# Mutating a nanobody against a Kordia LytTR domain

The target is an HTH LytTR-type domain-containing protein from Kordia, possibly just one domain of it. The site combines helices, a strand with backbone available for hydrogen bonding, and loops that include the end of the chain.

Target sequence: MKIKRETKSYRQGVLNSDKHIRLGAKHKGAYILKENINYIEANECYTWFHLINGKRFLSCKPIGYYEDELSGNGFLRIHRSYLINLSNLKLYERKYRLVHLKGEITLPVSYRKNNTFSKYLQSA

Starting nanobody: QVQLQESGGGLEQPGGSLRLSCATSGVSGTIFQIGWYRQAPGKQRELVATFIGIFGIKYADFVEGRFTISRDNAKNTVYLQMNGLRPEDTAVYYCHALALGSESGRVSEYWGQGTQVTVSS

Modelled complex:
């Protein structure tokens, strides 16, 4: 017996899963391109996705869930509250534990994470 | 300063393959992002594929699994394997890198001079 999956997204859906992140409830979620995300911010039990264009989207899942999901896409946890898209980094002030991203965004790197973050940037 | 030298472009038939190379030299910091952009005549430069950090890789949607980025750290070279070429892939392909200044902490951006890829029947 053959089981056929008819997905509109066979051309897009597999690539969309690799390039997109789904936010929100299972049947009402939005899809956002990972490349458009500037940084991700924990807000108690919710998570804000801040896009490069200044728009933001809220998710009911904690930031740690997205840290795991995005770990292979150049997103790094720099603070208990912040996960950043490394491709948007403009300046890293290691001494002051600050990162500057596109859109004039400045975020702290936690003391605990500062050495790990610095070592990650040393890869070629 | 970082210098980027592309090679491997040329003329190919639809469905054909090319392998682009980007050799890096002249280090004054740490490269943490390196990859490929392309620019067709009259269009804006667009991302094709790039490494980000230790293990991150991004591909543009139009790649559709046809291109693969790889690297040889011993040779300081990044490659773009381009399979299933189509006429719309015709463009100048640029190597692109972001490097972090070890003392300044500033991110500097570097571009190669580009290599032409032409796909025609």
């Amino acid at each position: 017996m053959k089981i056929k999956r008819e997905t509109k997204s066979y051309r897009q859906g597999v690539l969309n899963s690799d390039k997109h992140i789904r936010l929100g409830a299972k049947h009402k979620g939005a899809y956002i391109l990972k490349e458009n995300i500037n940084y991700i911010e924990a807000n108690e039990c919710y998570t804000w996705f801040h896009l490069i264009n200044g728009k933001r989207f809220l998710s009911c899942k904690p930031i740690g869930y997205y840290e795991d999901e995005l770990s292979g896409n150049g997103f790094l946890r720099i603070h208990r509250s912040y996960l950043i898209n490394l491709s948007n980094l403009k300046l890293y002030e290691r001494k002051y534990r600050l990162v500057h991203l596109k859109g004039e965004i400045t975020l702290p790197v936690s003391y605990r994470k500062n050495n790990t973050f610095s070592k990650y940037l040393q890869s070629a | 300063q970082v210098q980027l030298q592309e090679s491997g472009g040329g003329l190919e038939q639809p469905g054909g393959s090319l392998r682009l190379s980007c050799a890096t030299s002249g280090v004054s910091g740490t490269i943490f992002q390196i990859g490929w952009y392309r620019q067709a005549p009259g269009k804006q430069r667009e991302l094709v594929a790039t490494f980000i950090g230790i293990f991150g890789i991004k591909y543009a949607d139009f790649v559709e699994g046809r291109f693969t980025i790889s690297r040889d750290n011993a040779k300081n070279t990044v490659y773009l394997q381009m399979n299933g070429l189509r006429p719309e892939d015709t463009a100048v392909y640029y190597c692109h890198a972001l490097a972090l200044g070890s003392e300044s902490g500033r991110v500097s951006e570097y571009w190669g001079q580009g290599t032409q890829v032409t796909v025609s029947s």

Nothing here is measured: the structures and the effects on binding are all computed predictions. Numbering runs sequentially along each chain and follows no antibody scheme.

At the start, the binder's CDR1 lies against target L86, L121 and Q122. CDR2 reaches from target G72 and G74 to Y120 and S123, and CDR3 runs alongside target L89 to Y92. Each round mutates the best design so far, called the parent.

## Round 1: G53D and G105D

G53D in CDR2 and G105D in CDR3 together decrease predicted affinity sharply. In the parent, G53 only grazes target Y120, while G105 hydrogen-bonds to target Y92, backbone to backbone. The mutant cannot be placed reliably on the target, and neither aspartate can be blamed separately.

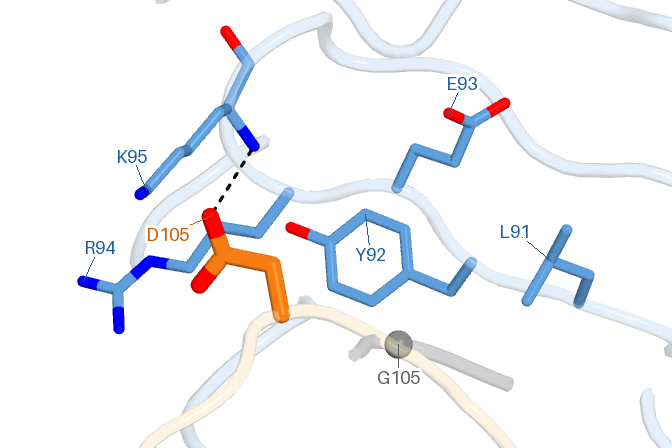
G105D, with the old residue in gray, the new side chain in orange and target L91 to K95 in blue. Dashes in these pictures mark polar contacts in a single prediction; the text goes by what most predictions agree on, which may be fewer bonds.

## Round 2: Y59F and G105R

With Y59F in CDR2 and G105R in CDR3, predicted affinity again decreases steeply. Binder Y59 has no lasting contact to lose, which makes the change beside target Y92 the likelier cause. That remains an inference, since the mutations come together and yield no trustworthy complex.

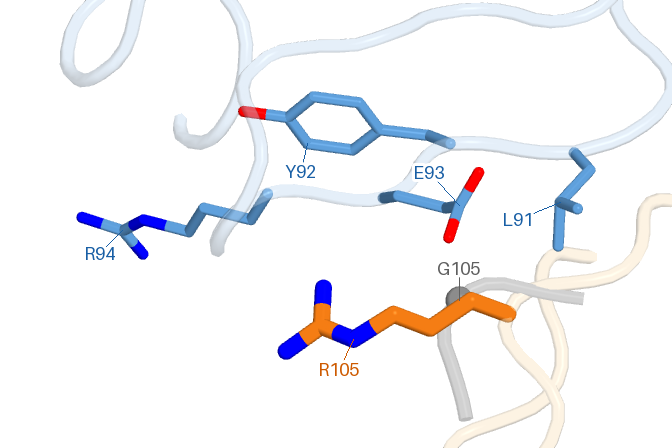
G105R beside target L91, Y92, E93 and R94.

## Round 3: F32K

F32K in CDR1 causes a large decrease in predicted affinity. The phenylalanine rests against target L86 and L121, whereas the lysine mutant finds no convincing binding mode. These leucines probably offer a charged group nothing in return for the water it must shed.

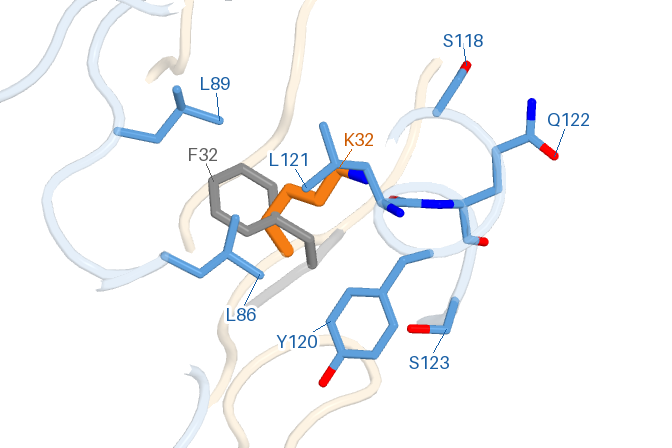
F32K laid onto the parent's pose, near target L86, L89, Y120 and L121.

## Round 4: V107E

Predicted affinity decreases greatly with V107E in CDR3. The valine lies against target L89 and K90 and pairs its backbone with that of K90. With glutamate, the binder's placement becomes uncertain. A nearby lysine might seem to invite an acid, but a nonpolar, strand-favoring residue appears to matter more.

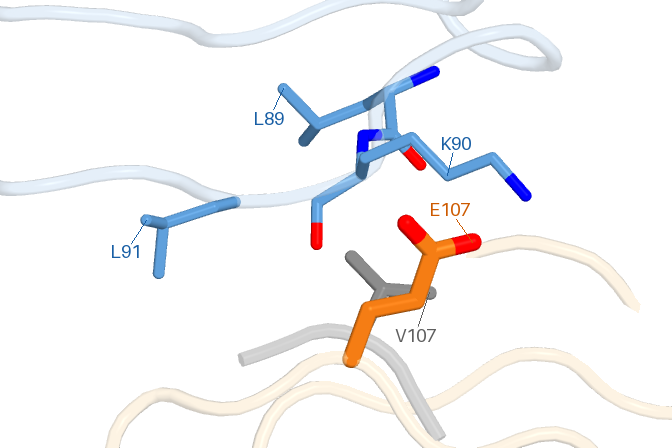
V107E superimposed on the parent's pose, with target L89, K90 and L91.

## Round 5: F55M

F55M in CDR2 leaves predicted affinity essentially unchanged. The phenylalanine contacts target G72 and Y120, while methionine merely brushes Y120. Losing that packing at so little cost suggests the ring contributes little. The starting design remains the parent.

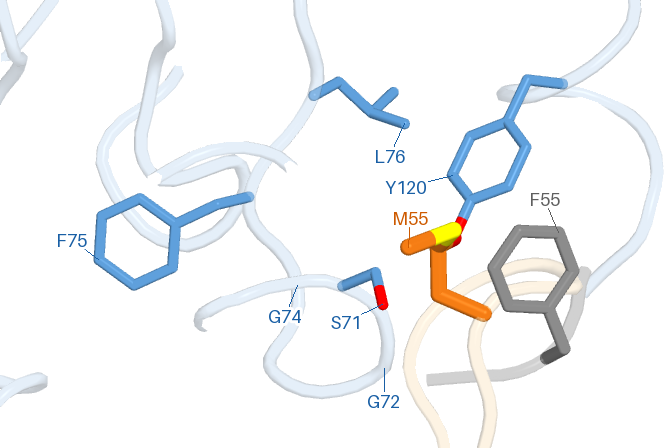
F55M near target G72, G74 and Y120.

## Round 6: Q33I

Q33I in CDR1 increases predicted affinity greatly and is carried forward. Glutamine hardly reaches target S87, but isoleucine settles against both L86 and S87, and binder L98 gains a contact with S87 too. Replacing a polar amide with a branched hydrocarbon plausibly extends the nonpolar contact around target L86.

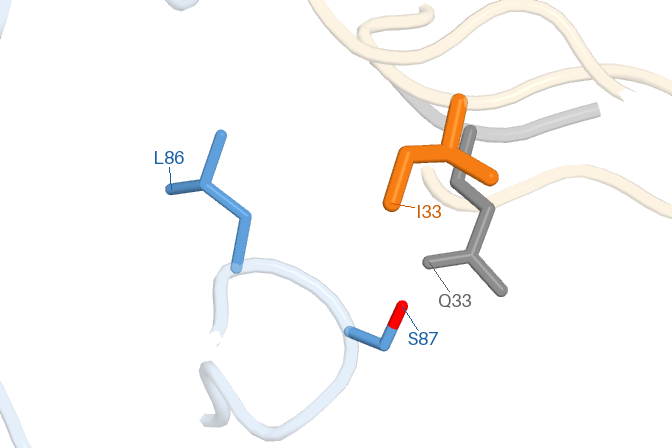
Q33I with target L86 and S87.

## Round 7: R106E

The CDR3 charge reversal R106E decreases predicted affinity. Arginine lies against target L91, whereas the shorter glutamate only skims K90 and L91. Elsewhere, binder T30 gains contact with target S123 and binder D61 hydrogen-bonds to the backbone of target D18. These gains apparently do not offset the lost packing or the altered charge, and R106 stays.

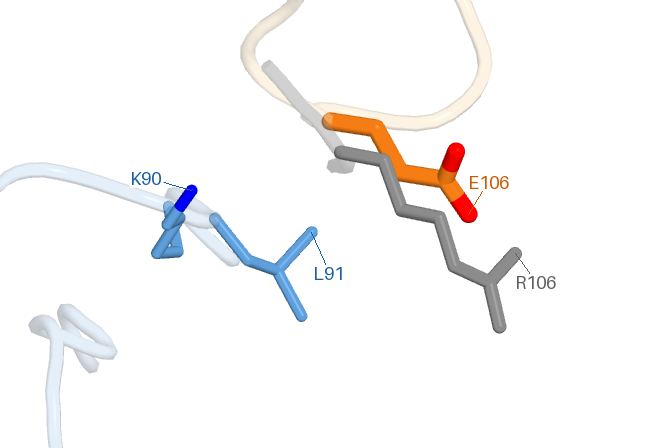
R106E beside target K90 and L91.

## Round 8: L100F and G105T

Combining L100F and G105T in CDR3 brings a steep decrease in predicted affinity. F100 touches target Y92 and L121, as leucine does. T105 keeps the backbone pairing with Y92 and adds packing and further hydrogen bonding there. The contacts do not explain the loss, so a busier interface need not be a more favorable one.

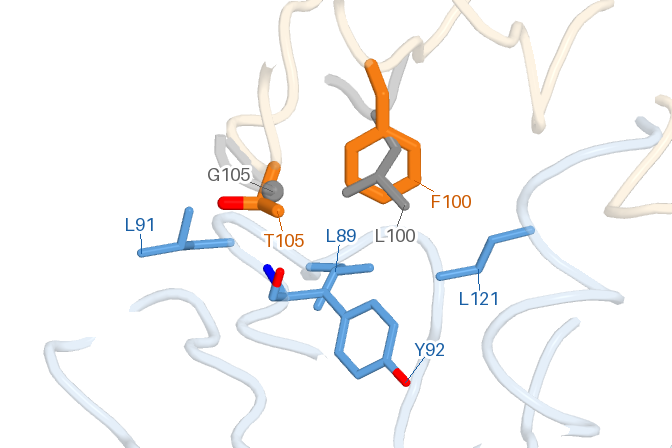
G105T and L100F among target L89, L91, Y92 and L121.

## Round 9: I54L

Predicted affinity holds about level with I54L in CDR2. Both isomers lie against target Y120 and S123 and hydrogen-bond to S123 through their backbone, and leucine also reaches target K119. The position seems indifferent to where the side chain branches, and the parent keeps isoleucine.

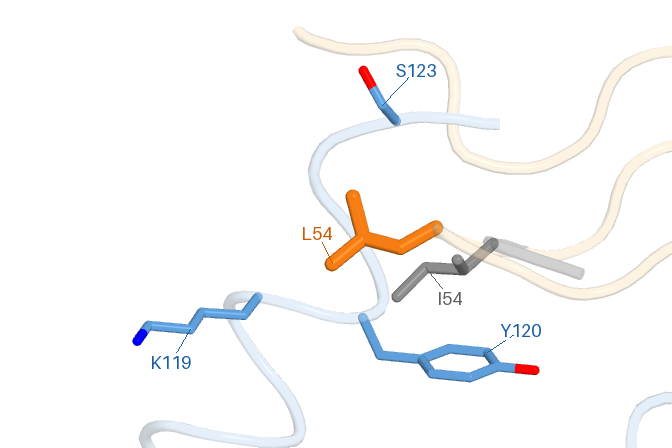
I54L with target K119, Y120 and S123.

## Round 10: G105I

On its own, G105I in CDR3 decreases predicted affinity sharply. The parent's glycine pairs with the backbone of target Y92, but the mutant has no dependable placement. Here the loss can be assigned to position 105, where glycine's small size or backbone freedom may help the loop meet the target strand.

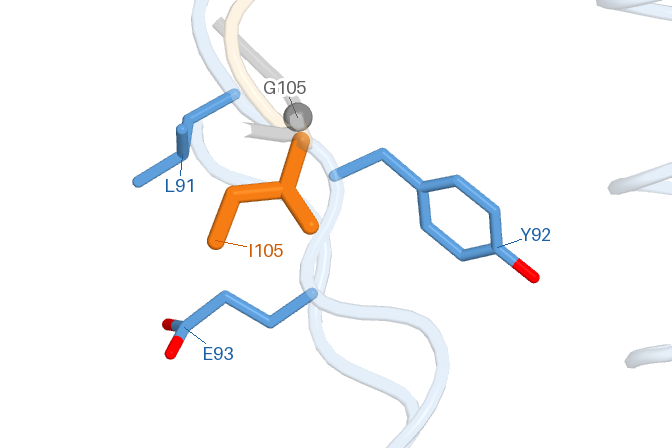
G105I next to target L91, Y92 and E93.

## Round 11: F32R

F32R in CDR1 gives a large decrease in predicted affinity. In this parent the ring rests on target L121, and with arginine no reliable complex emerges. Taken with the lysine result, this suggests that a long aliphatic stem cannot stand in for the ring when it ends in a positive charge.

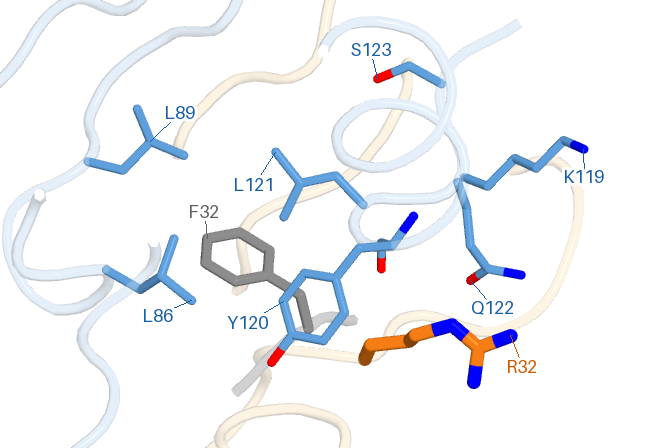
F32R near target L86, L89, Y120 and L121.

## Round 12: T30S and G105K

When T30S in CDR1 accompanies G105K in CDR3, predicted affinity decreases greatly. S30 retains threonine's contact with target Q122 and adds a hydrogen bond to the backbone of target L121, while K105 still pairs with target Y92. Nothing in these contacts accounts for the result, though round 10 casts suspicion on the loss of glycine.

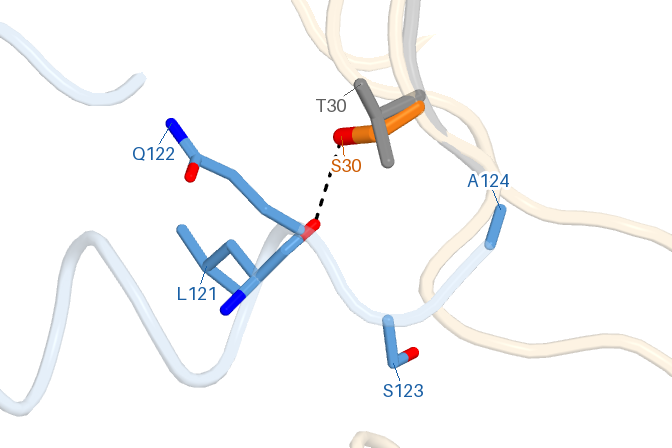
T30S beside target L121 to A124.

## Round 13: L98G

L98G in CDR3 decreases predicted affinity steeply. Leucine sits against target S87, and glycine makes no stable contact. Binder I33 also loses its hold on target L86, so L98 probably supports the neighboring CDR1 packing as well as touching the target itself.

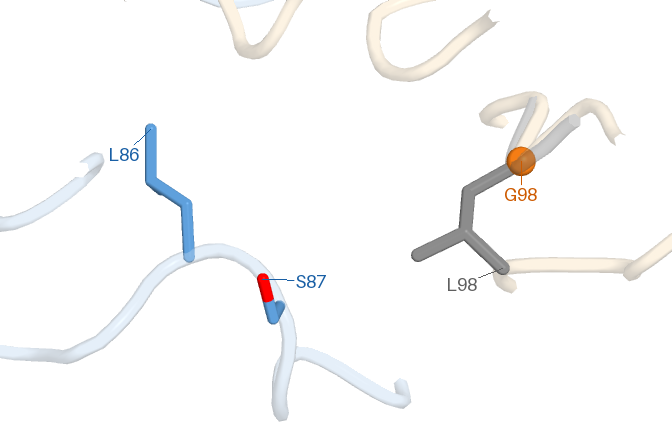
L98G with target L86 and S87.

## Round 14: I52Y

With I52Y in CDR2, predicted affinity increases, and the mutant becomes the parent. Tyrosine preserves isoleucine's contact with target G74 and its backbone hydrogen bond to target Y120, and extends the packing to target N73. A flat ring may fit well here because the target's glycine leaves the loop backbone accessible.

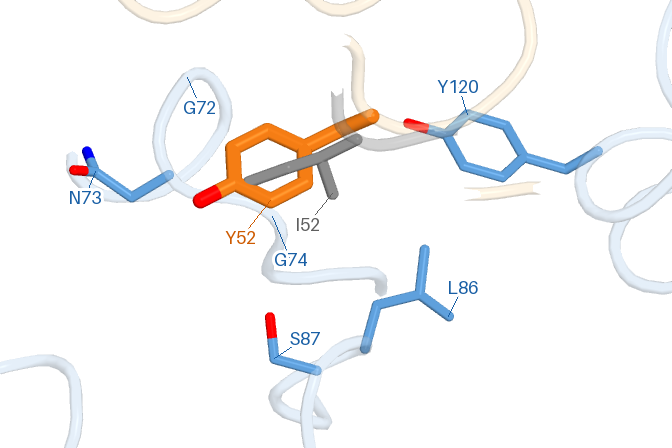
I52Y near target G72, N73, G74 and Y120.

## Round 15: Y52R

Y52R, at the same position, produces a large decrease in predicted affinity. Arginine hydrogen-bonds to the backbone of target G72 but gives up tyrosine's contacts with N73, G74 and Y120. Binder F55 gains target L76 and binder K58 forms a salt bridge with target D18, while binder I33 leaves target L86. The interface seems to shift, losing packing that the new contacts cannot replace.

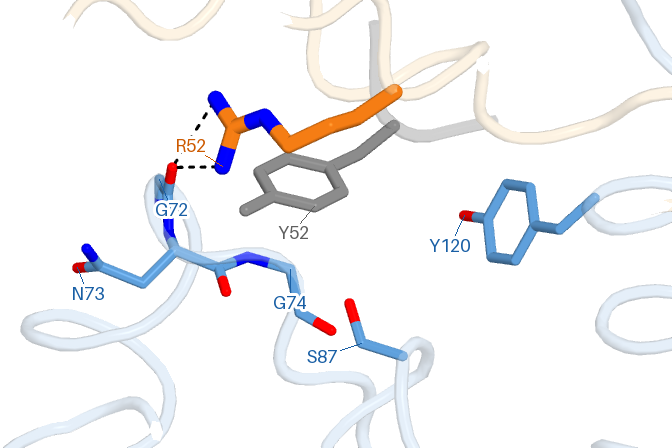
Y52R with target G72, N73, G74, S87 and Y120.

## Round 16: F55D and L100V

F55D in CDR2 and L100V in CDR3 together increase predicted affinity, and both are kept. In this parent F55 has no persistent contact, whereas aspartate sits against target G72 and hydrogen-bonds to the backbone of G72, N73 and G74. Binder Y52 also gains G72. The smaller V100 keeps target L121 but loses Y92.

A carboxylate suits a loop's backbone amides, making D55 the more plausible source of the gain, but neither mutation is tested alone.

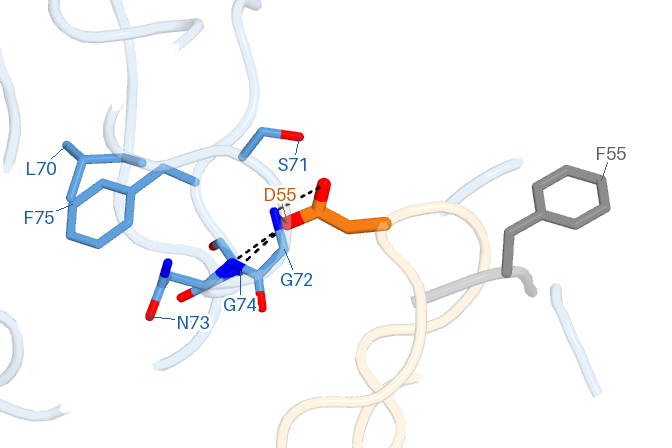
F55D beside target L70 to F75, with the old binder laid onto the new pose.

## Round 17: G105W and R106M

Predicted affinity decreases with the CDR3 pair G105W and R106M. Tryptophan keeps the backbone pairing with target Y92 and spreads over Y92, R94, S118, L121 and Q122. Methionine rests on target L91, which arginine only grazes in this parent, and binder T30 gains target A124.

In CDR2, however, I54 loses target Y120 and D55 loses its packing and hydrogen bond with target G72. The gains on one side may pull the other out of position, and the parent is retained.

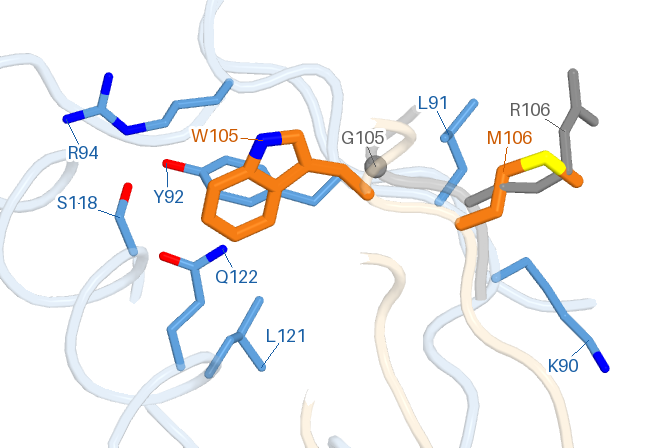
G105W and R106M among target K90, L91, Y92, R94, S118, L121 and Q122.

## The final design

The best design comes from round 16 and carries Q33I, I52Y, F55D and L100V. Its predicted affinity is far above that of the start, and its interface is modelled with confidence.

Final nanobody: QVQLQESGGGLEQPGGSLRLSCATSGVSGTIFIIGWYRQAPGKQRELVATFYGIDGIKYADFVEGRFTISRDNAKNTVYLQMNGLRPEDTAVYYCHALAVGSESGRVSEYWGQGTQVTVSS

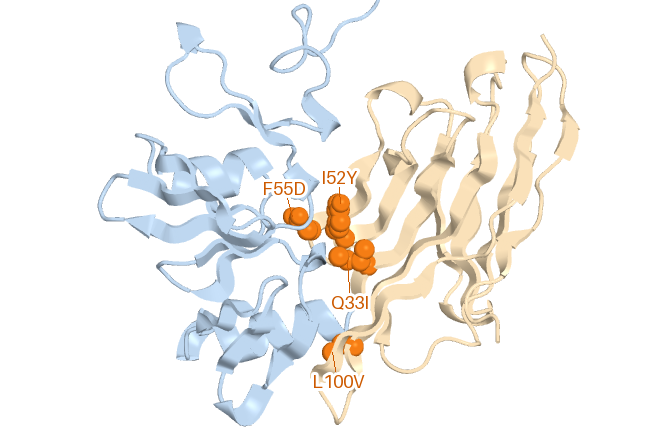
The whole final complex, with the target in pale blue, the binder in pale orange and the side chains that differ from the start as orange spheres.

## What this target wants from a binder

The predictions favor nonpolar side chains over target L86, S87 and L121, supplied by binder F32, I33 and L98, with V100 alongside. Along the target strand they favor backbone pairing, with glycine at binder position 105 opposite Y92 and valine at 107 opposite K90.

At the target's G72 to G74 loop, the preferred arrangement has an aromatic ring at binder position 52 and a hydrogen-bonding aspartate at 55, although the latter is seen only together with V100. Binder position 54 accepts isoleucine or leucine. Framework E46 and D61 meet target K19 and D18, respectively, but their contribution is untested.

The predictions disfavor positive charge at binder positions 32 and 52, glutamate at 106 or 107, and removal of the side chain at 98. Every design that replaces G105 loses predicted affinity, even when it gains contacts, though only isoleucine is tested there alone.